# Mutating a nanobody against a DUF4160 protein

The target was a DUF4160 domain-containing protein from Pseudomonadota.

Target sequence: MPKLYEYFGLIIMFYANEHEPVHVHGKIQDRESRAEIIVINGVVSEIRYTAVGGRAPLHLNEMHYFEEITRARADDIIAKWIDFFVLHKHITPERITRRLK

Starting nanobody, numbered sequentially along the chain: QVQLVESGGGSVQAGGSLRLSCAASGSSFPFGSMGWYRQAPGKQRELVAAISYIGLTTYADFVKGRFTISRDNAKNTVYLQMNSLKPEDTAVYYCKASRLINVEGRYYDDYWGQGTQVTVSS

Structure prediction before any mutation:
């Protein structure tokens, strides 16, 4: 599955679930969280974070980084979802070395 | 096996509207993306609009808000509402439906309709 970003040790990537709402997984070592991006009327309304079955949760600081990148890049994640699942384009991972807040 | 059947094409005067439909049959699986492409004589086939299973849409720049893609997943059907048609929209319009089958190898099963002619006269 394609990586979208590398952000302070996290790998942010898509899983192969094209029939589910837009979501990404944030992974570091054996820890993981899922972020679902809720779009209402073409606008990001909410990002919901959930545990992943069988995986340890992200540490608190790792979860803060995951929240930062998913908020800062929510529109880009949606664009990459279309590029990958709809247009069948390659996704080149972006390494982000600057804190996104 | 899998068949995509377009309908709704035809001739219309500039400024007019057409609604294209494409029904998919013979599939034991839900499609991922569906979309519309077009090809005018002497030109390469080009994307018009595409839509994900969950309703995310993308449009070619030349559409400029004139066309709207939608889908009905229960009917395995995709639609293209074409408004404010121009003579340059004249082309054969093809329906495409796809499914993801292998991500690492980037394999997709792509299915195409036979095409439906749209002719816009000035």
């Amino acid at each position: 599955m394609p990586k979208l970003y590398e952000y302070f040790g996290l790998i942010i990537m898509f899983y192969a679930n094209e029939h589910e709402p837009v979501h990404v997984h944030g992974k570091i070592q054996d820890r993981e969280s899922r972020a679902e991006i809720i779009v209402i009327n073409g606008v990001v309304s909410e990002i919901r974070y959930t545990a992943v079955g069988g995986r340890a949760p992200l540490h608190l600081n790792e979860m803060h980084y995951f929240e930062e990148i998913t908020r800062a890049r929510a529109d880009d994640i949606i664009a990459k979802w279309i590029d990958f699942f709809v247009l069948h384009k390659h996704i080149t991972p972006e390494r982000i070395t600057r804190r996104l807040k | 096996q899998v068949q995509l059947v377009e309908s709704g094409g035809g001739s219309v005067q500039a400024g007019g509207s057409l609604r294209l439909s494409c029904a998919a049959s013979g599939s034991s699986f839900p499609f991922g993306s569906m979309g519309w492409y077009r090809q005018a004589p002497g030109k390469q086939r080009e994307l018009v609009a595409a839509i994900s299973y969950i309703g995310l849409t993308t449009y070619a720049d030349f559409v400029k808000g004139r066309f709207t893609i939608s889908r009905d997943n229960a009917k395995n059907t995709v639609y293209l509402q074409m408004n404010s048609l121009k003579p340059e929209d004249t082309a054969v319009y093809y329906c495409k439906a796809s499914r993801l089958i292998n991500v690492e190898g980037r394999y997709y099963d792509d299915y195409w309709g036979q095409g439906t002619q749209v002719t816009v006269s000035s």

All structures and binding outcomes here came from prediction, and none was measured.

## 1. Gly32Asn

The Gly32Asn candidate, set against the starting design, was predicted to be a much weaker binder. Gly32 in CDR1 had only grazed the target's Glu18 and His19, and with Asn the complex could not be modelled reliably. The loop may have needed glycine's small size or backbone freedom.

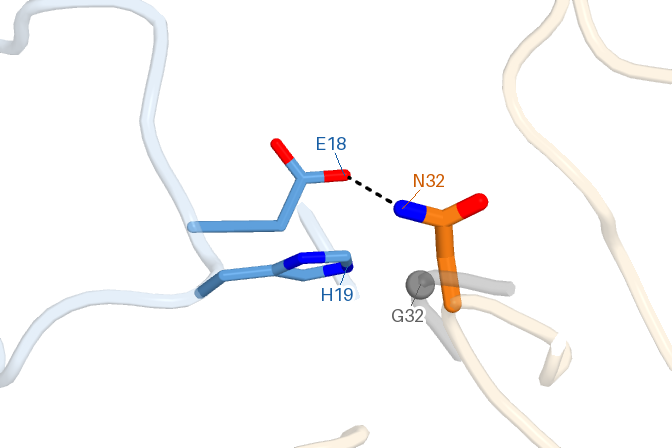
Gly32Asn beside target Glu18 and His19, with the old side chain in gray, the new one in orange and target residues in blue. Here and below, any dashes link polar atoms that lie close in one sampled model; a bond that most other predictions lack is treated as absent in the text.

## 2. Gly105Arg

Grafting Gly105Arg onto the starting design improved its predicted grip, and the mutation was carried forward. Neither residue at this CDR3 position touched the target consistently, but its neighbors gained contacts. Val103 now packed against target Pro2, while Glu104 and Arg106 hydrogen-bonded to the backbone of target Met1 and His88, respectively. Replacing a flexible glycine may have steadied the loop.

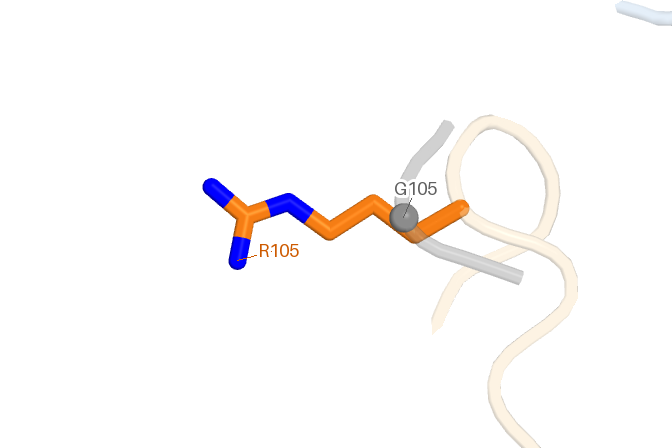
Gly105Arg, with no target residue near enough to draw.

## 3. Tyr53Leu + Leu56Pro

With Tyr53Leu + Leu56Pro, predicted binding fell far below the best design so far. In CDR2, Tyr53 had rested against target His19, and Leu56 against the hydrophobic Val22, Ile78, Trp81 and Ile82. No trustworthy binding arrangement emerged. Losing the aromatic ring or constraining the backbone with proline could each have been responsible.

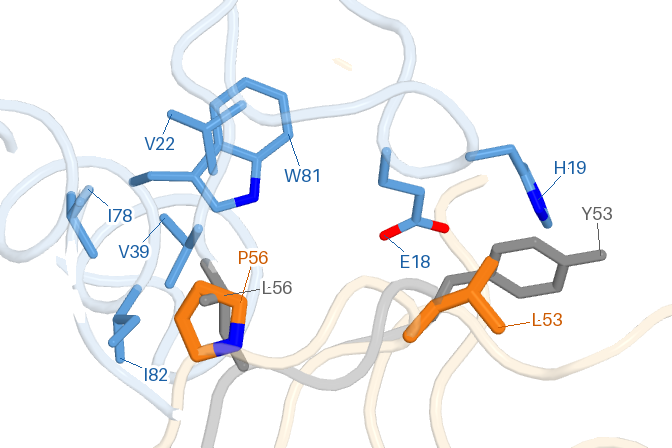
Tyr53Leu + Leu56Pro with target residues including His19, Val22, Ile78, Trp81 and Ile82.

## 4. Ser98His + Tyr108Asn

For Ser98His + Tyr108Asn, the computed verdict was a large loss. In CDR3, Ser98 had just brushed target His88, while Tyr108 had packed against it and hydrogen-bonded to the backbone of target Phe84. The candidate's placement was uncertain. Crowding at 98, the missing ring at 108, or both might explain it.

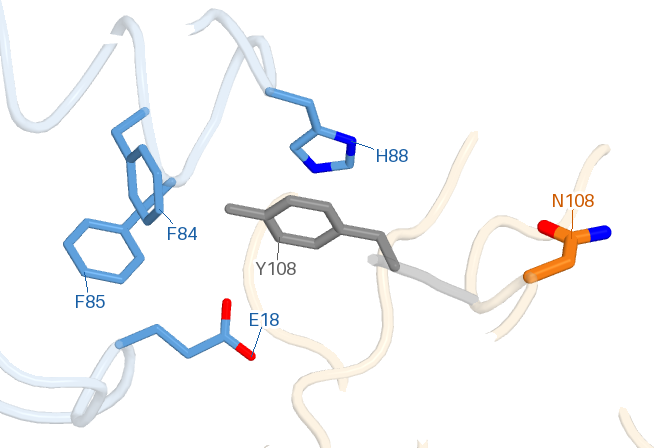
Tyr108Asn laid onto the earlier design's pose, near target Phe84, Phe85 and His88.

## 5. Leu100Ile

The Leu100Ile candidate was modelled as a weaker binder than the best design so far. Leu100 in CDR3 had packed against target Ala16 and Phe85. Ile kept Phe85 and the backbone hydrogen bond to target Glu18, but leaned on Glu18 instead of Ala16.

Elsewhere, Val103 lost target Pro2, Arg106 lost target Lys89, and Tyr108 lost its hydrogen bond to target Phe84. Isoleucine branches closer to the backbone, which perhaps nudged the whole loop.

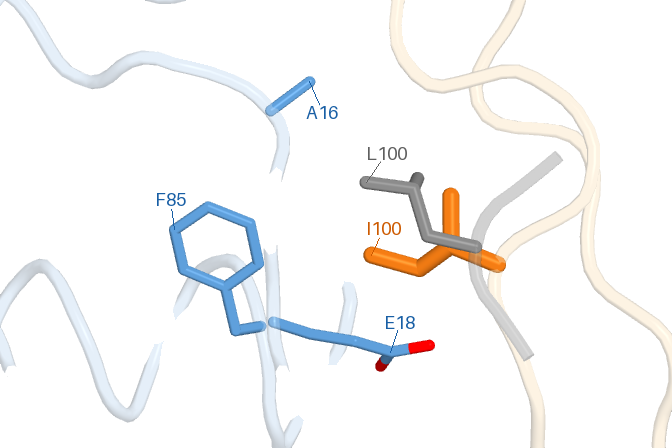
Leu100Ile with target Ala16, Glu18 and Phe85.

## 6. Tyr53His + Asp110Asn

Adding Tyr53His + Asp110Asn greatly loosened the predicted grip. His53 still packed against target His19, and position 110 in CDR3 stayed in marginal contact with target His88. However, the binder's Pro30 and Phe31 lost their backbone hydrogen bonds to His19, and a new bond from Ser98 to His88 evidently did not compensate. The smaller ring may have supported His19 less well, though the lost charge at 110 could also have mattered.

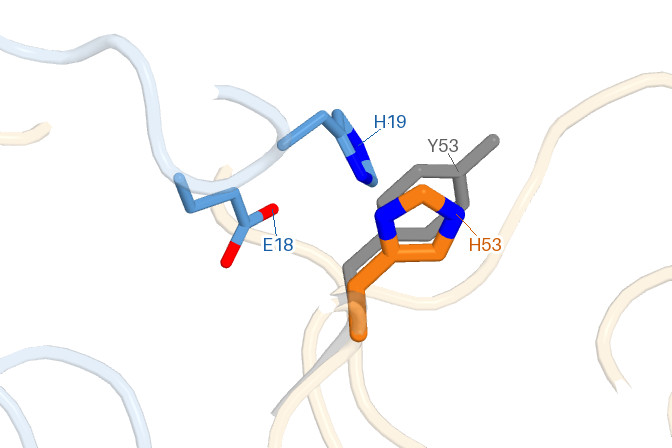
Tyr53His with target Glu18 and His19.

## 7. Glu104Ile

Glu104Ile sent predicted binding sharply downward. Glu104 had hydrogen-bonded to the backbone of target Met1, which an isoleucine side chain cannot do, and the candidate found no dependable binding position. This tip of CDR3 seemed to need a polar partner for the start of the target chain.

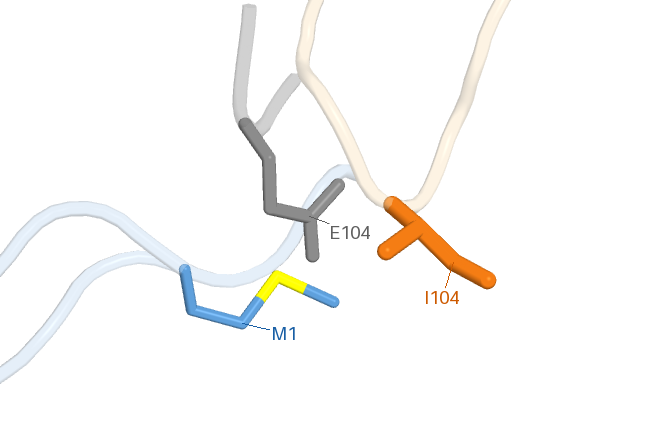
Glu104Ile laid onto the earlier design's pose, beside target Met1.

## 8. Tyr108Arg

Tyr108Arg came out as a loss in predicted binding. Arg still packed against target His88 and hydrogen-bonded to it, replacing tyrosine's bond to the target's Phe84 backbone. The binder's Ser33 also gained a bond to His88, while Arg106 lost touch with target Lys89. The added hydrogen bonding apparently could not substitute for an aromatic ring at this partly hydrophobic site.

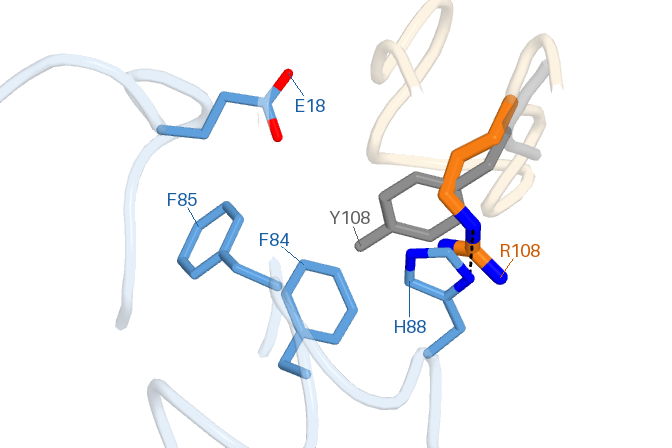
Tyr108Arg with target Phe84, Phe85 and His88.

## 9. Thr58Glu + Glu104Lys

The Thr58Glu + Glu104Lys candidate was predicted to bind far more weakly than the best design so far. Thr58 in CDR2 had sat against target Ile82 and Leu87, and Glu104 had held the target's Met1 backbone. The new complex was too uncertain to interpret. Placing a charge by hydrophobic residues and reversing the charge at 104 were both plausible causes.

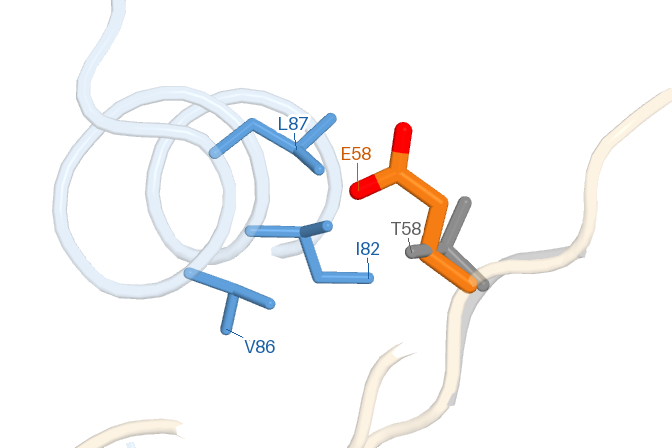
Thr58Glu laid onto the earlier design's pose, near target Ile82, Val86 and Leu87.

## 10. Glu104Asp

Introducing Glu104Asp left the predicted grip about the same, and Glu104 was retained. Asp made the same hydrogen bond to the backbone of target Met1. Together with the isoleucine result, this suggested that the carboxylate mattered more than the side chain's length.

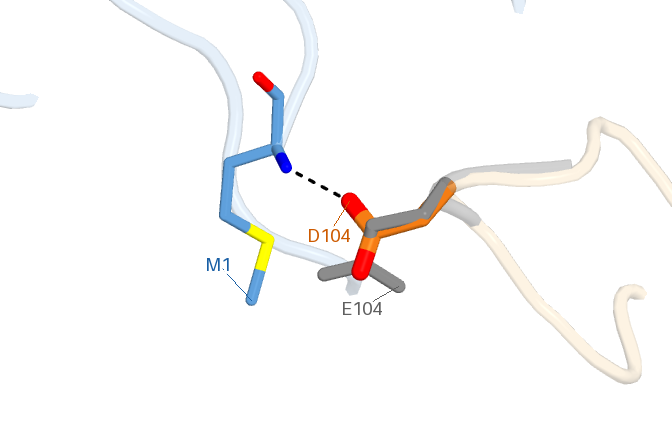
Glu104Asp beside target Met1.

## 11. Val103Asn + Tyr108Val

With Val103Asn + Tyr108Val, computed binding dropped steeply. Val103 had nestled among target Met1, Pro2, Ala16 and Phe84, whereas Asn only skimmed Met1, Tyr15, Ala16 and Asn17. Val108 kept its contact with target His88 but could not hydrogen-bond to Phe84.

Leu100 also lost target Ala16, and Glu104 lost its bond to target Met1. A polar residue in a nonpolar niche and a smaller one at 108 may both have unseated CDR3.

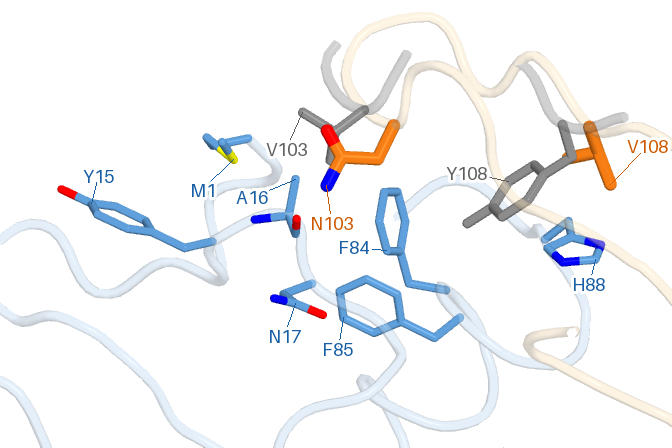
Val103Asn + Tyr108Val with target residues including Met1, Ala16, Phe84 and His88.

## 12. Phe31Leu + Leu56Gly

The predicted verdict on Phe31Leu + Leu56Gly was a heavy loss, with no convincing model of the complex. Phe31 had bonded to target His19 through its backbone, which leucine could in principle also do. Glycine removed the side chain that had covered target Val22, Ile78, Trp81 and Ile82. That made it the likelier cause, although the pair could not be separated.

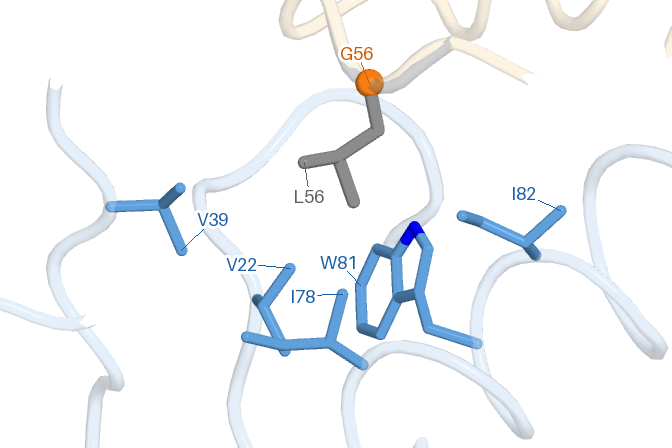
Leu56Gly laid onto the earlier design's pose, near target Val22, Ile78, Trp81 and Ile82.

## 13. Arg106Gly + Tyr108Phe

The Arg106Gly + Tyr108Phe candidate was predicted to be a stronger binder than the best design so far, and both mutations were carried forward. Arg106 had packed against target Phe84, Lys89 and His90 and hydrogen-bonded to the His88 backbone, while Gly hardly reached Phe84. Phe108 gave up tyrosine's hydrogen bond but packed against target Phe84 and Phe85 as well as His88.

Better aromatic packing may have outweighed the lost contacts, but neither mutation was tested alone.

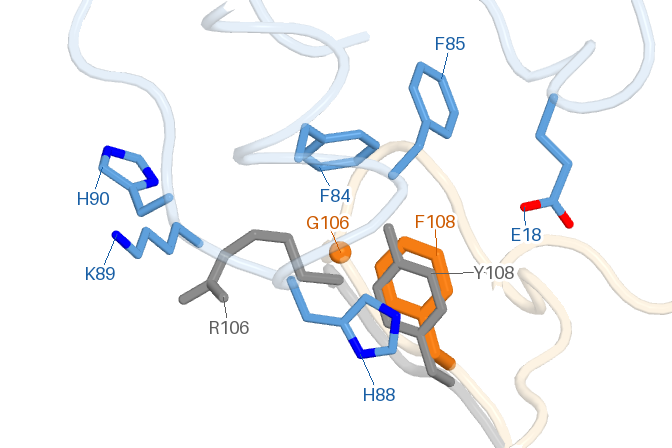
Arg106Gly + Tyr108Phe with target Phe84, Phe85, His88, Lys89 and His90.

## 14. Ser98Leu

Grafting Ser98Leu onto the new best design severely weakened its predicted grip. Ser98 had made only glancing contact with target His88, yet with Leu no reliable complex formed in the model. Since the earlier His98 candidate had also fared badly, there was probably little room here for a larger side chain.

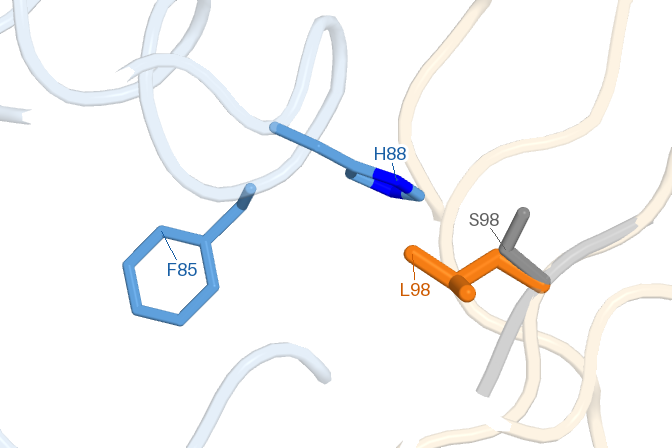
Ser98Leu laid onto the earlier design's pose, near target Phe85 and His88.

## 15. Ser52Asn + Thr57Ser

Ser52Asn + Thr57Ser moved predicted binding a long way down. In CDR2, Ser52 had lightly touched target Trp81 and Val86, and Thr57 had grazed target Ile82. The candidate could not be placed with confidence, and those faint contacts did not explain why.

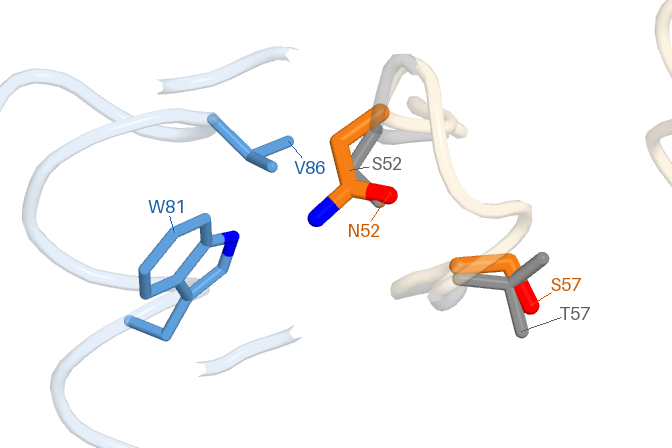
Ser52Asn + Thr57Ser laid onto the earlier design's pose, near target Trp81 and Val86.

## 16. Leu56Asn

Leu56Asn registered as a large loss in computed binding, leaving no credible pose. Leu56 had packed against target Ile78, Trp81 and Ile82. Asparagine is similar in size but polar, so this single mutation pointed to a need for hydrophobic bulk, consistent with the proline and glycine candidates.

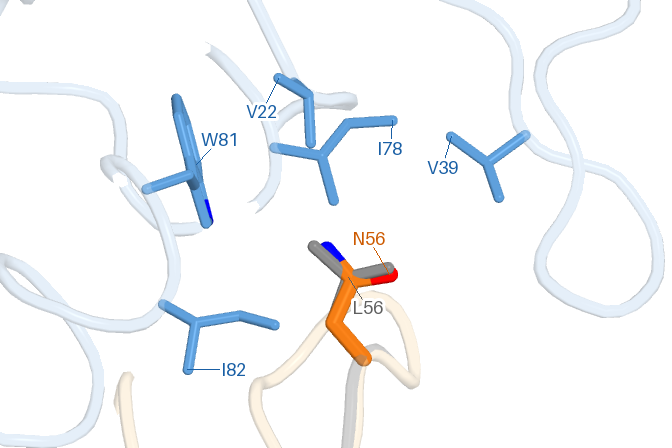
Leu56Asn laid onto the earlier design's pose, near target Ile78, Trp81 and Ile82.

## 17. Pro30Leu + Gly106Arg

The Pro30Leu + Gly106Arg candidate, set against the best design so far, was predicted to bind more strongly, and both mutations were kept. Leu30 in CDR1 preserved proline's packing and backbone hydrogen bond with target His19. The restored Arg106 again packed against target Phe84, Lys89 and His90 and bonded to the His88 backbone. Those recovered contacts were the visible difference, but Leu30 may have contributed too.

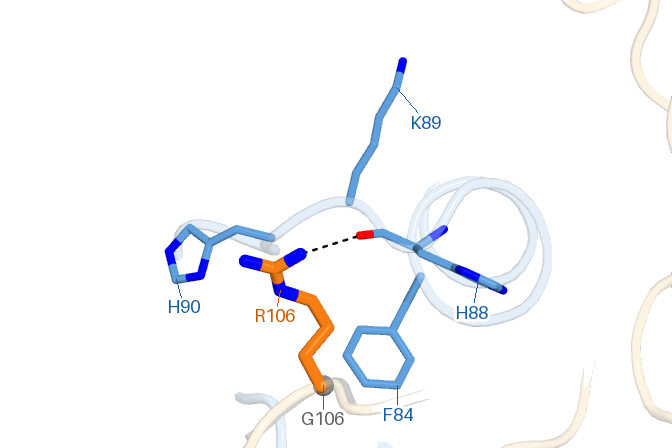
Gly106Arg with target Phe84, His88, Lys89 and His90.

## The final design and what the target wants

The best design overall differed from the start by Pro30Leu + Gly105Arg + Tyr108Phe. It was predicted to bind far better, with a confidently modelled interface.

Final sequence: QVQLVESGGGSVQAGGSLRLSCAASGSSFLFGSMGWYRQAPGKQRELVAAISYIGLTTYADFVKGRFTISRDNAKNTVYLQMNSLKPEDTAVYYCKASRLINVERRYFDDYWGQGTQVTVSS

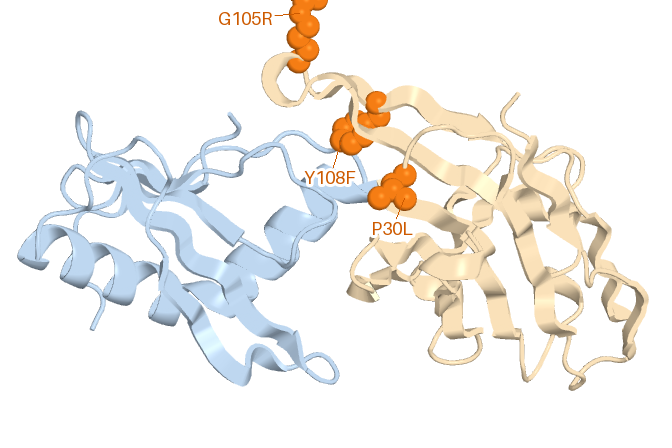
The whole final complex, with the target in pale blue, the binder in pale orange and the side chains that differ from the start as orange spheres.

The predictions favored hydrophobic cover for the target's helical face. Binder Leu56 packed against Ile78, Trp81 and Ile82, with Thr58 against Ile82 and Leu87, and Ser33 against Val86. At the target's His19 loop, they favored keeping the backbone hydrogen bonds from binder positions 30 and 31, with Tyr53 against His19 and Ile54 against Pro21 and Val22.

In CDR3, the preferred set was Leu100 against target Ala16 and Phe85, a nonpolar Val103 against Met1, Pro2, Ala16 and Phe84, and Glu or Asp at 104 for the Met1 backbone. An aromatic ring at 108 suited target Phe84, Phe85 and His88. Arg105 beat glycine, apparently indirectly, while Arg106 added contacts around target His88 without being indispensable.

The predictions argued against enlarging binder Gly32 or Ser98, making 56 polar, swapping Leu100 for Ile, making 104 hydrophobic, or replacing the ring at 108 with Arg. Even positions that scarcely met the target could be costly to change.